# Mutations at the interface of a minibinder and a 2Fe-2S ferredoxin

The starting design was a 69-residue minibinder directed at a 2Fe-2S ferredoxin from Pseudomonadota.

Target sequence: MSYYTKHVFICTHQREDGKECCNDKKSSEIFDYAKKKCISMKIQRKGGMRVNKAGCLDRCTEGPVLVIYPDNIWYKYETKDDIDEIITSHIVNDKIVQRLKI

Starting design: GPGYNDALYIERPEDAPHIIDLVIHLKRAKIEIENEEYKDEIIERLKEILKEKGLEYRFEGDLVYVKKN

Modelled complex:
Amino acid sequence: MSYYTKHVFICTHQREDGKECCNDKKSSEIFDYAKKKCISMKIQRKGGMRVNKAGCLDRCTEGPVLVIYPDNIWYKYETKDDIDEIITSHIVNDKIVQRLKI
Amino acid sequence: GPGYNDALYIERPEDAPHIIDLVIHLKRAKIEIENEEYKDEIIERLKEILKEKGLEYRFEGDLVYVKKN
Repeated sequence: MSYYTKHVFICTHQREDGKECCNDKKSSEIFDYAKKKCISMKIQRKGGMRVNKAGCLDRCTEGPVLVIYPDNIWYKYETKDDIDEIITSHIVNDKIVQRLKI
Repeated sequence: GPGYNDALYIERPEDAPHIIDLVIHLKRAKIEIENEEYKDEIIERLKEILKEKGLEYRFEGDLVYVKKN
């Protein structure tokens, strides 16, 4: 039994050579936003969820991406509103956000 | 390898189950331990989960390789 019922991994891969990657300024800011939101909502805890940063998740050409386990659902997002919808719908209410799913 | 940024960041042993899900997806990942106090427990937990899943795996320093059977 997992300590977290849902575990979110947000690609923040930083390019050293200017090549394509998930972490431009946007991905790092999105990770910070998502983590702070989940902590303030008090859902990051045992029996709840956790948000982790990650390096390259091997889908950067589709990016920016995040994945949710154990569900194995991948999302492409553009805005903080997209993150809000993923958190509210998928994390809190266990409903996939189909429009963002990849 | 050089130019590869496939790091997965782990702070506590309880983070491990879904880190392993990502290792399976990536087949090869660098494990970056964010809290060295838990290093031994983290490595033990990762190996335990890999064994539970019946995966062939190999550690080379902080790199972990897996192959799905």

All structures and effects on binding described here were computed, not measured.

The binder's first strand and the loop before it ran along the target, with Asn5, Ala7 and Tyr9 hydrogen bonding through their backbones to target Cys56, Gly55 and Asn52, respectively. Binder Glu11 and Asp15 formed salt bridges with target Arg50. From the first helix, binder His18, Ile19, Asp21, Leu22, His25 and Leu26 covered a largely hydrophobic surface including target Phe9, Leu57, Tyr69 and Trp74.

Each round mutated the parent sequence, meaning the best design up to that point, and was compared with it. Mutations always refer to the binder.

## Round 1: E14W+L26H

E14W+L26H was disfavored by the calculation. In the first helix, binder Trp14 kept the glutamate's contact with target Tyr3 and added a hydrogen bond to target Tyr4. His26 still met target Leu57, although histidine is a more polar partner than leucine. Binder Asn5 and Tyr9 lost their backbone hydrogen bonds, which may have outweighed the gains.

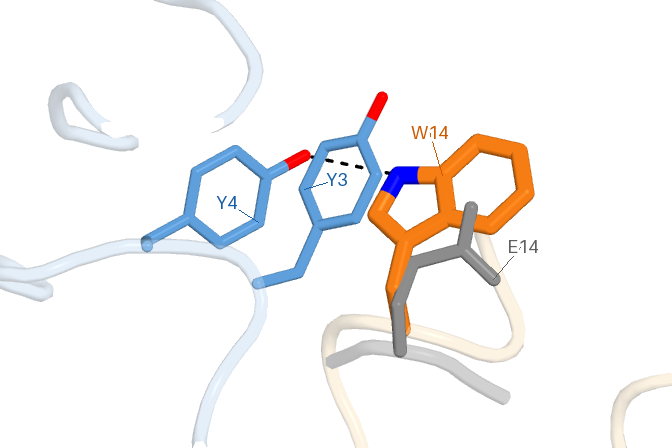
E14W near target Tyr3 and Tyr4, with the old side chain gray, the new one orange and target residues blue. Dashes in these pictures mark polar contacts in a single prediction; the discussion ignores those that don't recur across predictions.

## Round 2: E11K+D21E

The calculation strongly disfavored E11K+D21E. Reversing the charge at binder loop position 11 removed its salt bridge to target Arg50, and the bridge from binder Asp15 disappeared too. Glu21 retained the helix's contact with target Tyr69, so placing a positive charge near the arginine was the likelier cause.

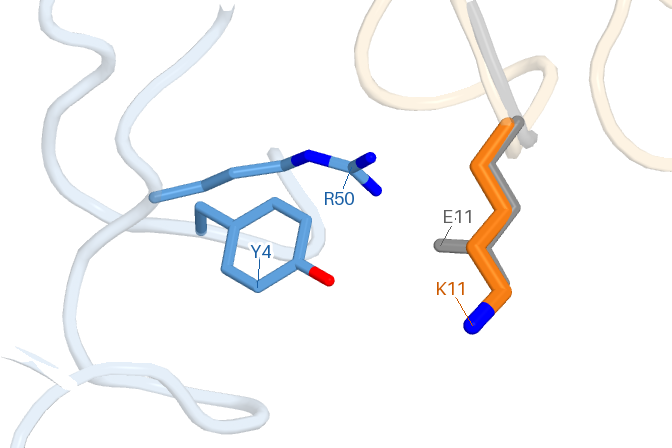
E11K near target Tyr4 and Arg50, with the parent overlaid on the new pose.

## Round 3: E11D+L22G

E11D+L22G was also strongly disfavored. Binder Asp11 preserved the salt bridge to target Arg50, but Gly22 gave up nearly all of the leucine's contact with target Phe9, Leu57 and Tyr69. The binder shifted and lost backbone hydrogen bonds at Asn5 and Ala7. Glycine probably left a hydrophobic gap and may also have destabilized the helix.

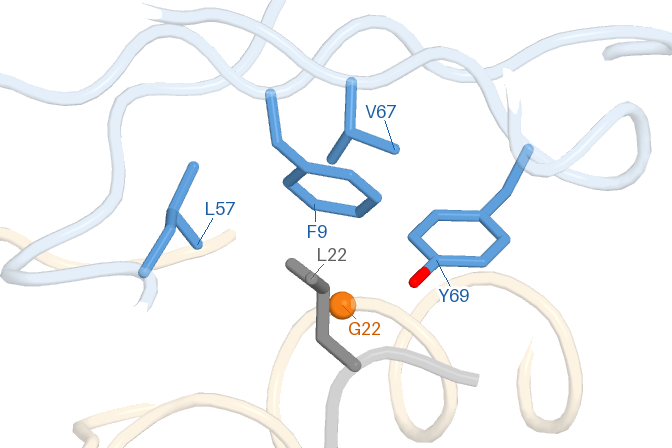
L22G near target Phe9, Leu57, Val67 and Tyr69.

## Round 4: E11Y+H18L+L22S

E11Y+H18L+L22S was heavily disfavored, and the binder could not be placed reliably. The mutations removed the charge that paired with target Arg50, the histidine that hydrogen bonded to target Ser2, and the leucine lying against target Phe9. Their separate effects could not be resolved.

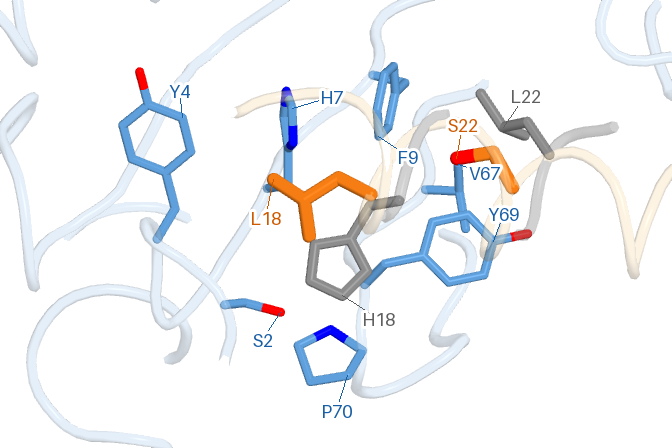
H18L and L22S overlaid on the parent pose, near target residues including His7, Phe9 and Tyr69.

## Round 5: N5D+L8I

The calculation disfavored N5D+L8I. Binder Asn5 had touched target His13 and hydrogen bonded to the Cys56 backbone, whereas Asp5 made no persistent contact. Strand position 8 remained peripheral as isoleucine. Binder His25 also lost its hydrogen bond to target Leu57, and new bonds from binder Asp6 and Asp15 apparently did not compensate.

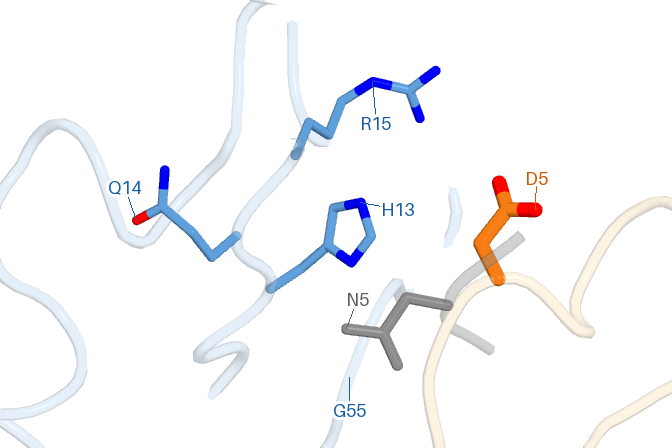
N5D near target His13, Gln14, Arg15 and Gly55.

## Round 6: D15S+D21G

D15S+D21G was strongly disfavored and gave no dependable model of the complex. Serine could not reproduce the salt bridge from binder Asp15 to target Arg50, and glycine offered no side chain to target Tyr69. Both residues also tend to form helices poorly, which may have contributed.

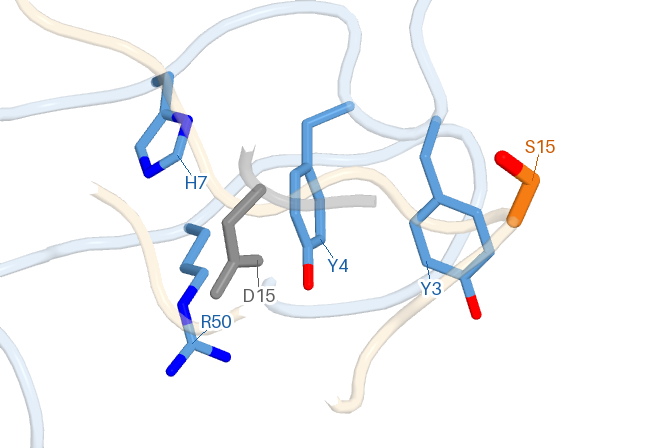
D15S overlaid on the parent pose, near target Tyr3, Tyr4, His7 and Arg50.

## Round 7: H18I+D21Q

The calculation disfavored H18I+D21Q by a wide margin. Binder Ile18 reached target His7, Phe9, Tyr69 and Pro70 as the histidine had, but could not hydrogen bond to target Ser2. Gln21 stayed against target Tyr69, while binder Tyr9 lost its bond to target Asn52. Hydrophobic contact alone may be insufficient at position 18, although the accompanying loss of charge could also have mattered.

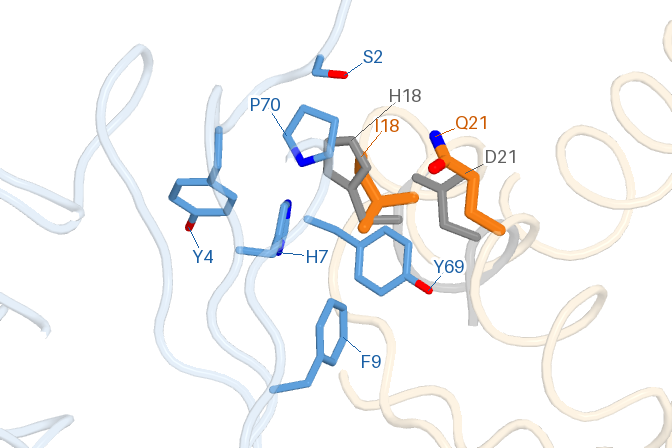
H18I and D21Q near target residues including Ser2, His7, Phe9 and Tyr69.

## Round 8: I19N+E34A

I19N+E34A was strongly disfavored, leaving the binder's placement uncertain. Binder Ile19 had rested against target Phe9, whereas loop residue Glu34 had only grazed target Lys53. A polar asparagine beside the aromatic ring was the more plausible liability, but neither mutation was tested alone.

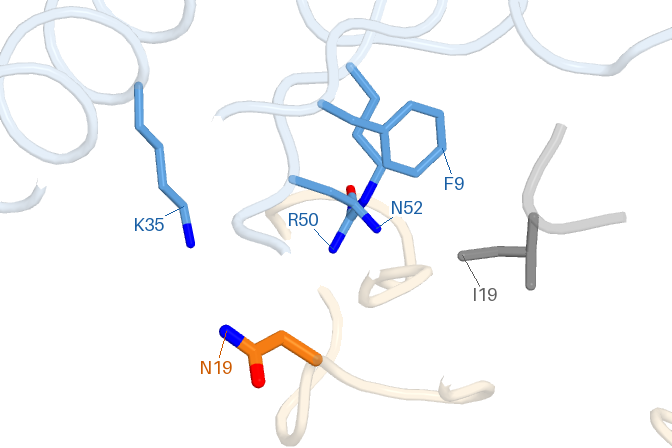
I19N overlaid on the parent pose, near target Phe9, Lys35, Arg50 and Asn52.

## Round 9: A7K+H18N

A7K+H18N was favored by the calculation and became the parent sequence. Binder Lys7 kept the backbone hydrogen bond to target Gly55. Asn18 hydrogen bonded to target His7 instead of Ser2 and remained against target Phe9 and Tyr69.

Binder Asp15 gained a bond to target Asn52, and Leu22 reached target Val67. These gains may have offset the loss of binder Asn5's contacts and the approach of binder Asp6 to the similarly charged target Asp58.

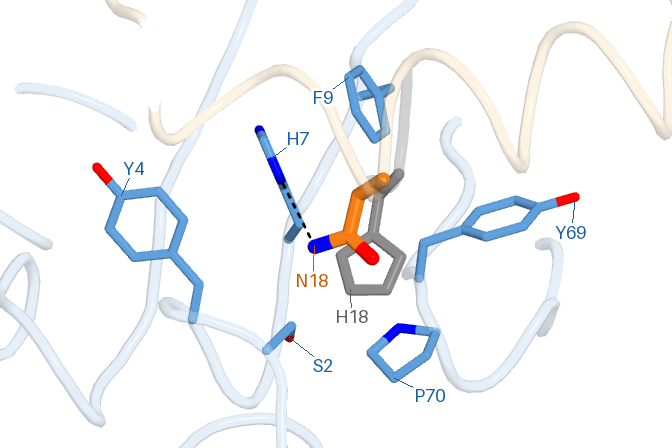
H18N near target residues including Ser2, His7, Phe9 and Tyr69.

## Round 10: E11V+H25F

The calculation strongly disfavored E11V+H25F. Binder Val11 touched target Tyr4 and Arg50 but could form no salt bridge, while Phe25 met target Trp74 as the histidine had. The binder moved, and its Tyr9 lost the bond to target Asn52. As in round 2, losing the acid at position 11 was a plausible cause.

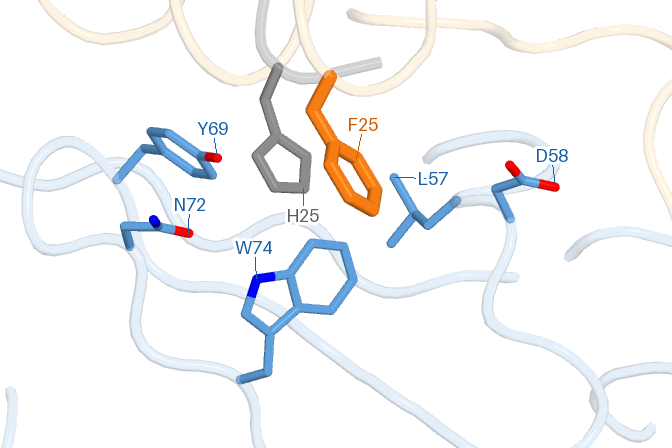
H25F near target Leu57, Asp58, Tyr69, Asn72 and Trp74.

## Round 11: H25M+L26R

H25M+L26R was heavily disfavored as well. Binder Met25 maintained contact with target Trp74, but Arg26 traded the leucine's contact with target Leu57 for a hydrogen bond to the Cys56 backbone. Binder Leu22 also lost target Val67. The new bond was probably a poor substitute for hydrophobic coverage.

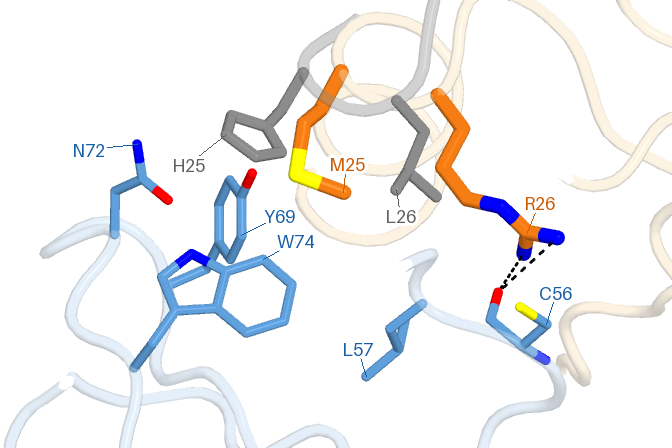
H25M and L26R near target Cys56, Leu57, Tyr69, Asn72 and Trp74.

## Round 12: R12Q+E14R+D15F

R12Q+E14R+D15F was strongly disfavored and yielded no trustworthy binding arrangement. R12Q removed a positive charge near target Arg50, but E14R introduced another close by. Phenylalanine could replace neither binder Asp15's salt bridge to that arginine nor its hydrogen bond to target Asn52, a likely source of the penalty.

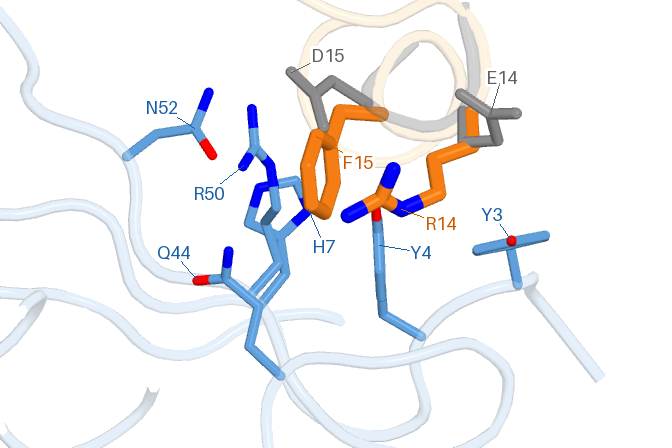
D15F and E14R overlaid on the parent pose, near target residues including Tyr3, Tyr4, Arg50 and Asn52.

## Round 13: Y9W+E11M+L22F

The calculation heavily disfavored Y9W+E11M+L22F. Binder Trp9 lost the tyrosine's backbone bond to target Asn52, and Met11 gave up the salt bridge to target Arg50. Phe22 stayed on the hydrophobic surface, reaching target Leu57 rather than Trp74. The binder shifted and its Lys7 unpaired from target Gly55, suggesting that the added bulk or lost charge disturbed the strand.

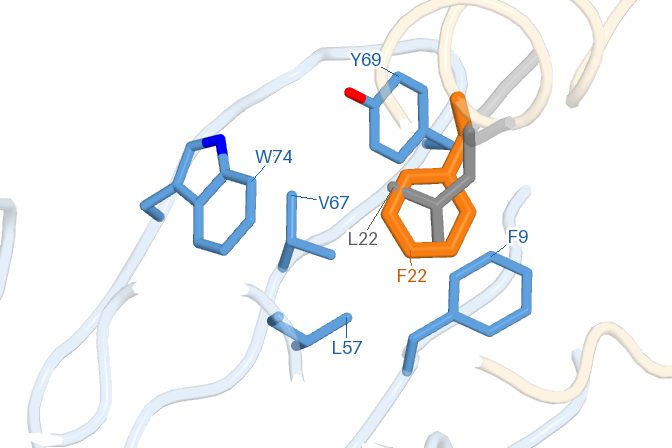
L22F near target Phe9, Leu57, Val67, Tyr69 and Trp74.

## Round 14: D6E+N18H+D21K

D6E+N18H+D21K was strongly disfavored. Binder Glu6 lay against target Cys56 without the aspartate's close approach to target Asp58. His18 hydrogen bonded to target Ser2 and His7, and Lys21 still met target Tyr69. Although binder Asp15 lost its bond to target Asn52 and Leu22 left target Val67, the contacts did not clearly explain so large a penalty.

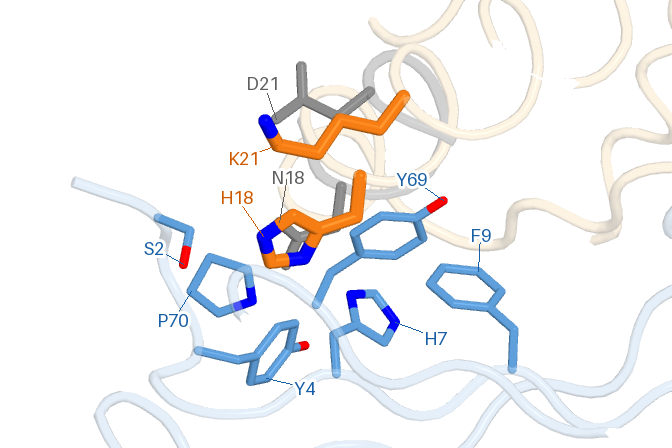
N18H and D21K near target residues including Ser2, His7, Phe9 and Tyr69.

## Round 15: D6S+D21E

The calculation favored D6S+D21E, and both mutations were carried forward. On the binder strand, Ser6 replaced the like-charge encounter with target Asp58 with a hydrogen bond to the backbone of target Cys56. Glu21 retained both the negative charge and the contact with target Tyr69, making the small, neutral serine the likelier source of the gain.

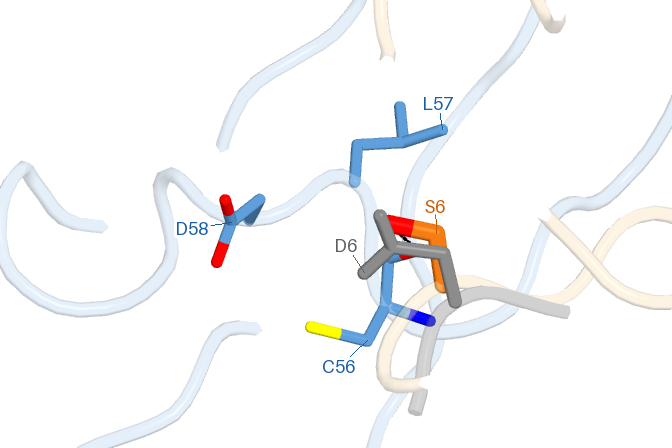
D6S near target Cys56, Leu57 and Asp58.

## Round 16: E14M+L26K

E14M+L26K was disfavored. Binder Met14 touched target Tyr3 and Tyr4 as the glutamate had, while Lys26 exchanged hydrophobic contact with target Leu57 for a bond to its backbone. Binder Ser6 lost its hydrogen bond, and Leu22 and His25 left target Trp74. Together with rounds 1 and 11, this suggested that leucine suits position 26 better than polar residues.

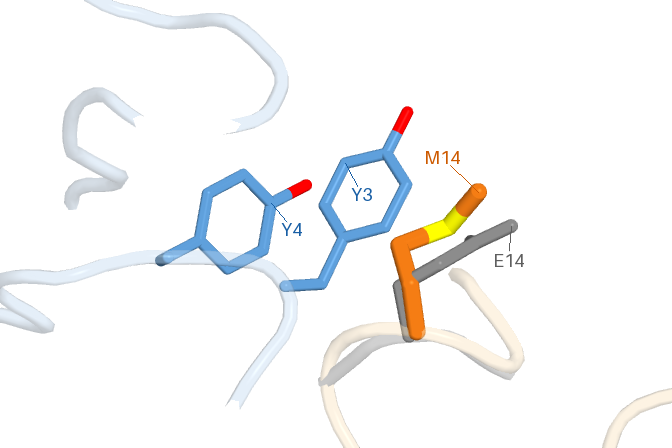
E14M near target Tyr3 and Tyr4.

## Round 17: Y9F+N18H+E21D

Y9F+N18H+E21D was favored by the calculation and became the new parent sequence. Binder Phe9 kept the tyrosine's contacts with target Asn52, Lys53 and Ala54, so the hydroxyl appeared dispensable. His18 preserved the bond to target His7 and extended to target Tyr4 and Pro70. Asp21 stayed against target Tyr69, although binder His25 lost its close contact with target Trp74.

The histidine's broader coverage may have helped. Because N18H also appeared in round 14, however, the outcome evidently depended on the accompanying residues.

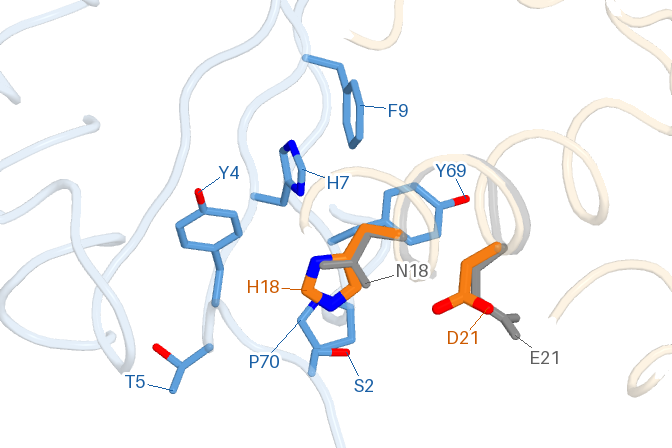
N18H and E21D near target residues including Tyr4, His7, Phe9, Tyr69 and Pro70.

## Round 18: P17Q+H25L

The calculation disfavored P17Q+H25L. Binder Gln17, like the proline, only brushed target Ser2. Leu25 made closer contact with target Trp74 than the histidine had, but binder Leu22 lost its own contact with that ring. The two leucines may have competed for the same surface.

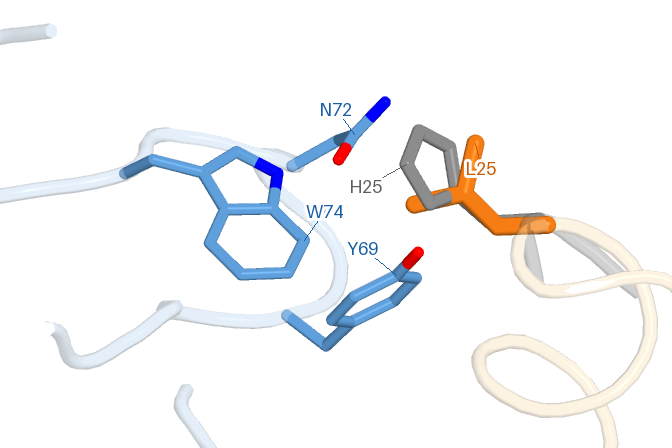
H25L near target Tyr69, Asn72 and Trp74.

## Final design and interface preferences

The best design came from round 17. It had a confidently predicted interface and was strongly favored over the starting design. Its net changes were D6S+A7K+Y9F, since positions 18 and 21 had reverted.

Final design: GPGYNSKLFIERPEDAPHIIDLVIHLKRAKIEIENEEYKDEIIERLKEILKEKGLEYRFEGDLVYVKKN

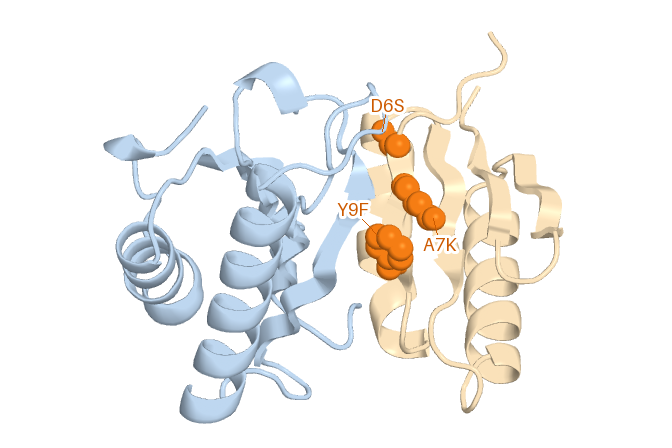
The final complex, with the target pale blue, the binder pale orange and side chains that differ from the start as orange spheres.

Mutations were always combined, so preferences at individual positions remain inferences. The predictions favored a binder strand hydrogen bonded along target Asn52 to Cys56, with a small, neutral polar residue at position 6, lysine tolerated at 7 and phenylalanine at 9. They also favored acids at binder positions 11 and 15, both paired with target Arg50. In the final model, binder Glu14 lay against target Tyr3 and Tyr4, and binder Glu34 bridged to target Lys53.

Along the binder helix, the predictions favored aliphatic Ile19, Leu22 and Leu26 over the surface formed by target Phe9, Leu57, Val67, Tyr69 and Trp74. Position 18 suited histidine or asparagine, which could both cover the aromatic rings and hydrogen bond to target His7, while position 21 suited either acid. The predictions argued against removing the acids beside target Arg50, placing an acid near target Asp58, replacing His25 with a hydrophobic residue, or making the helix's aliphatic side chains small or polar.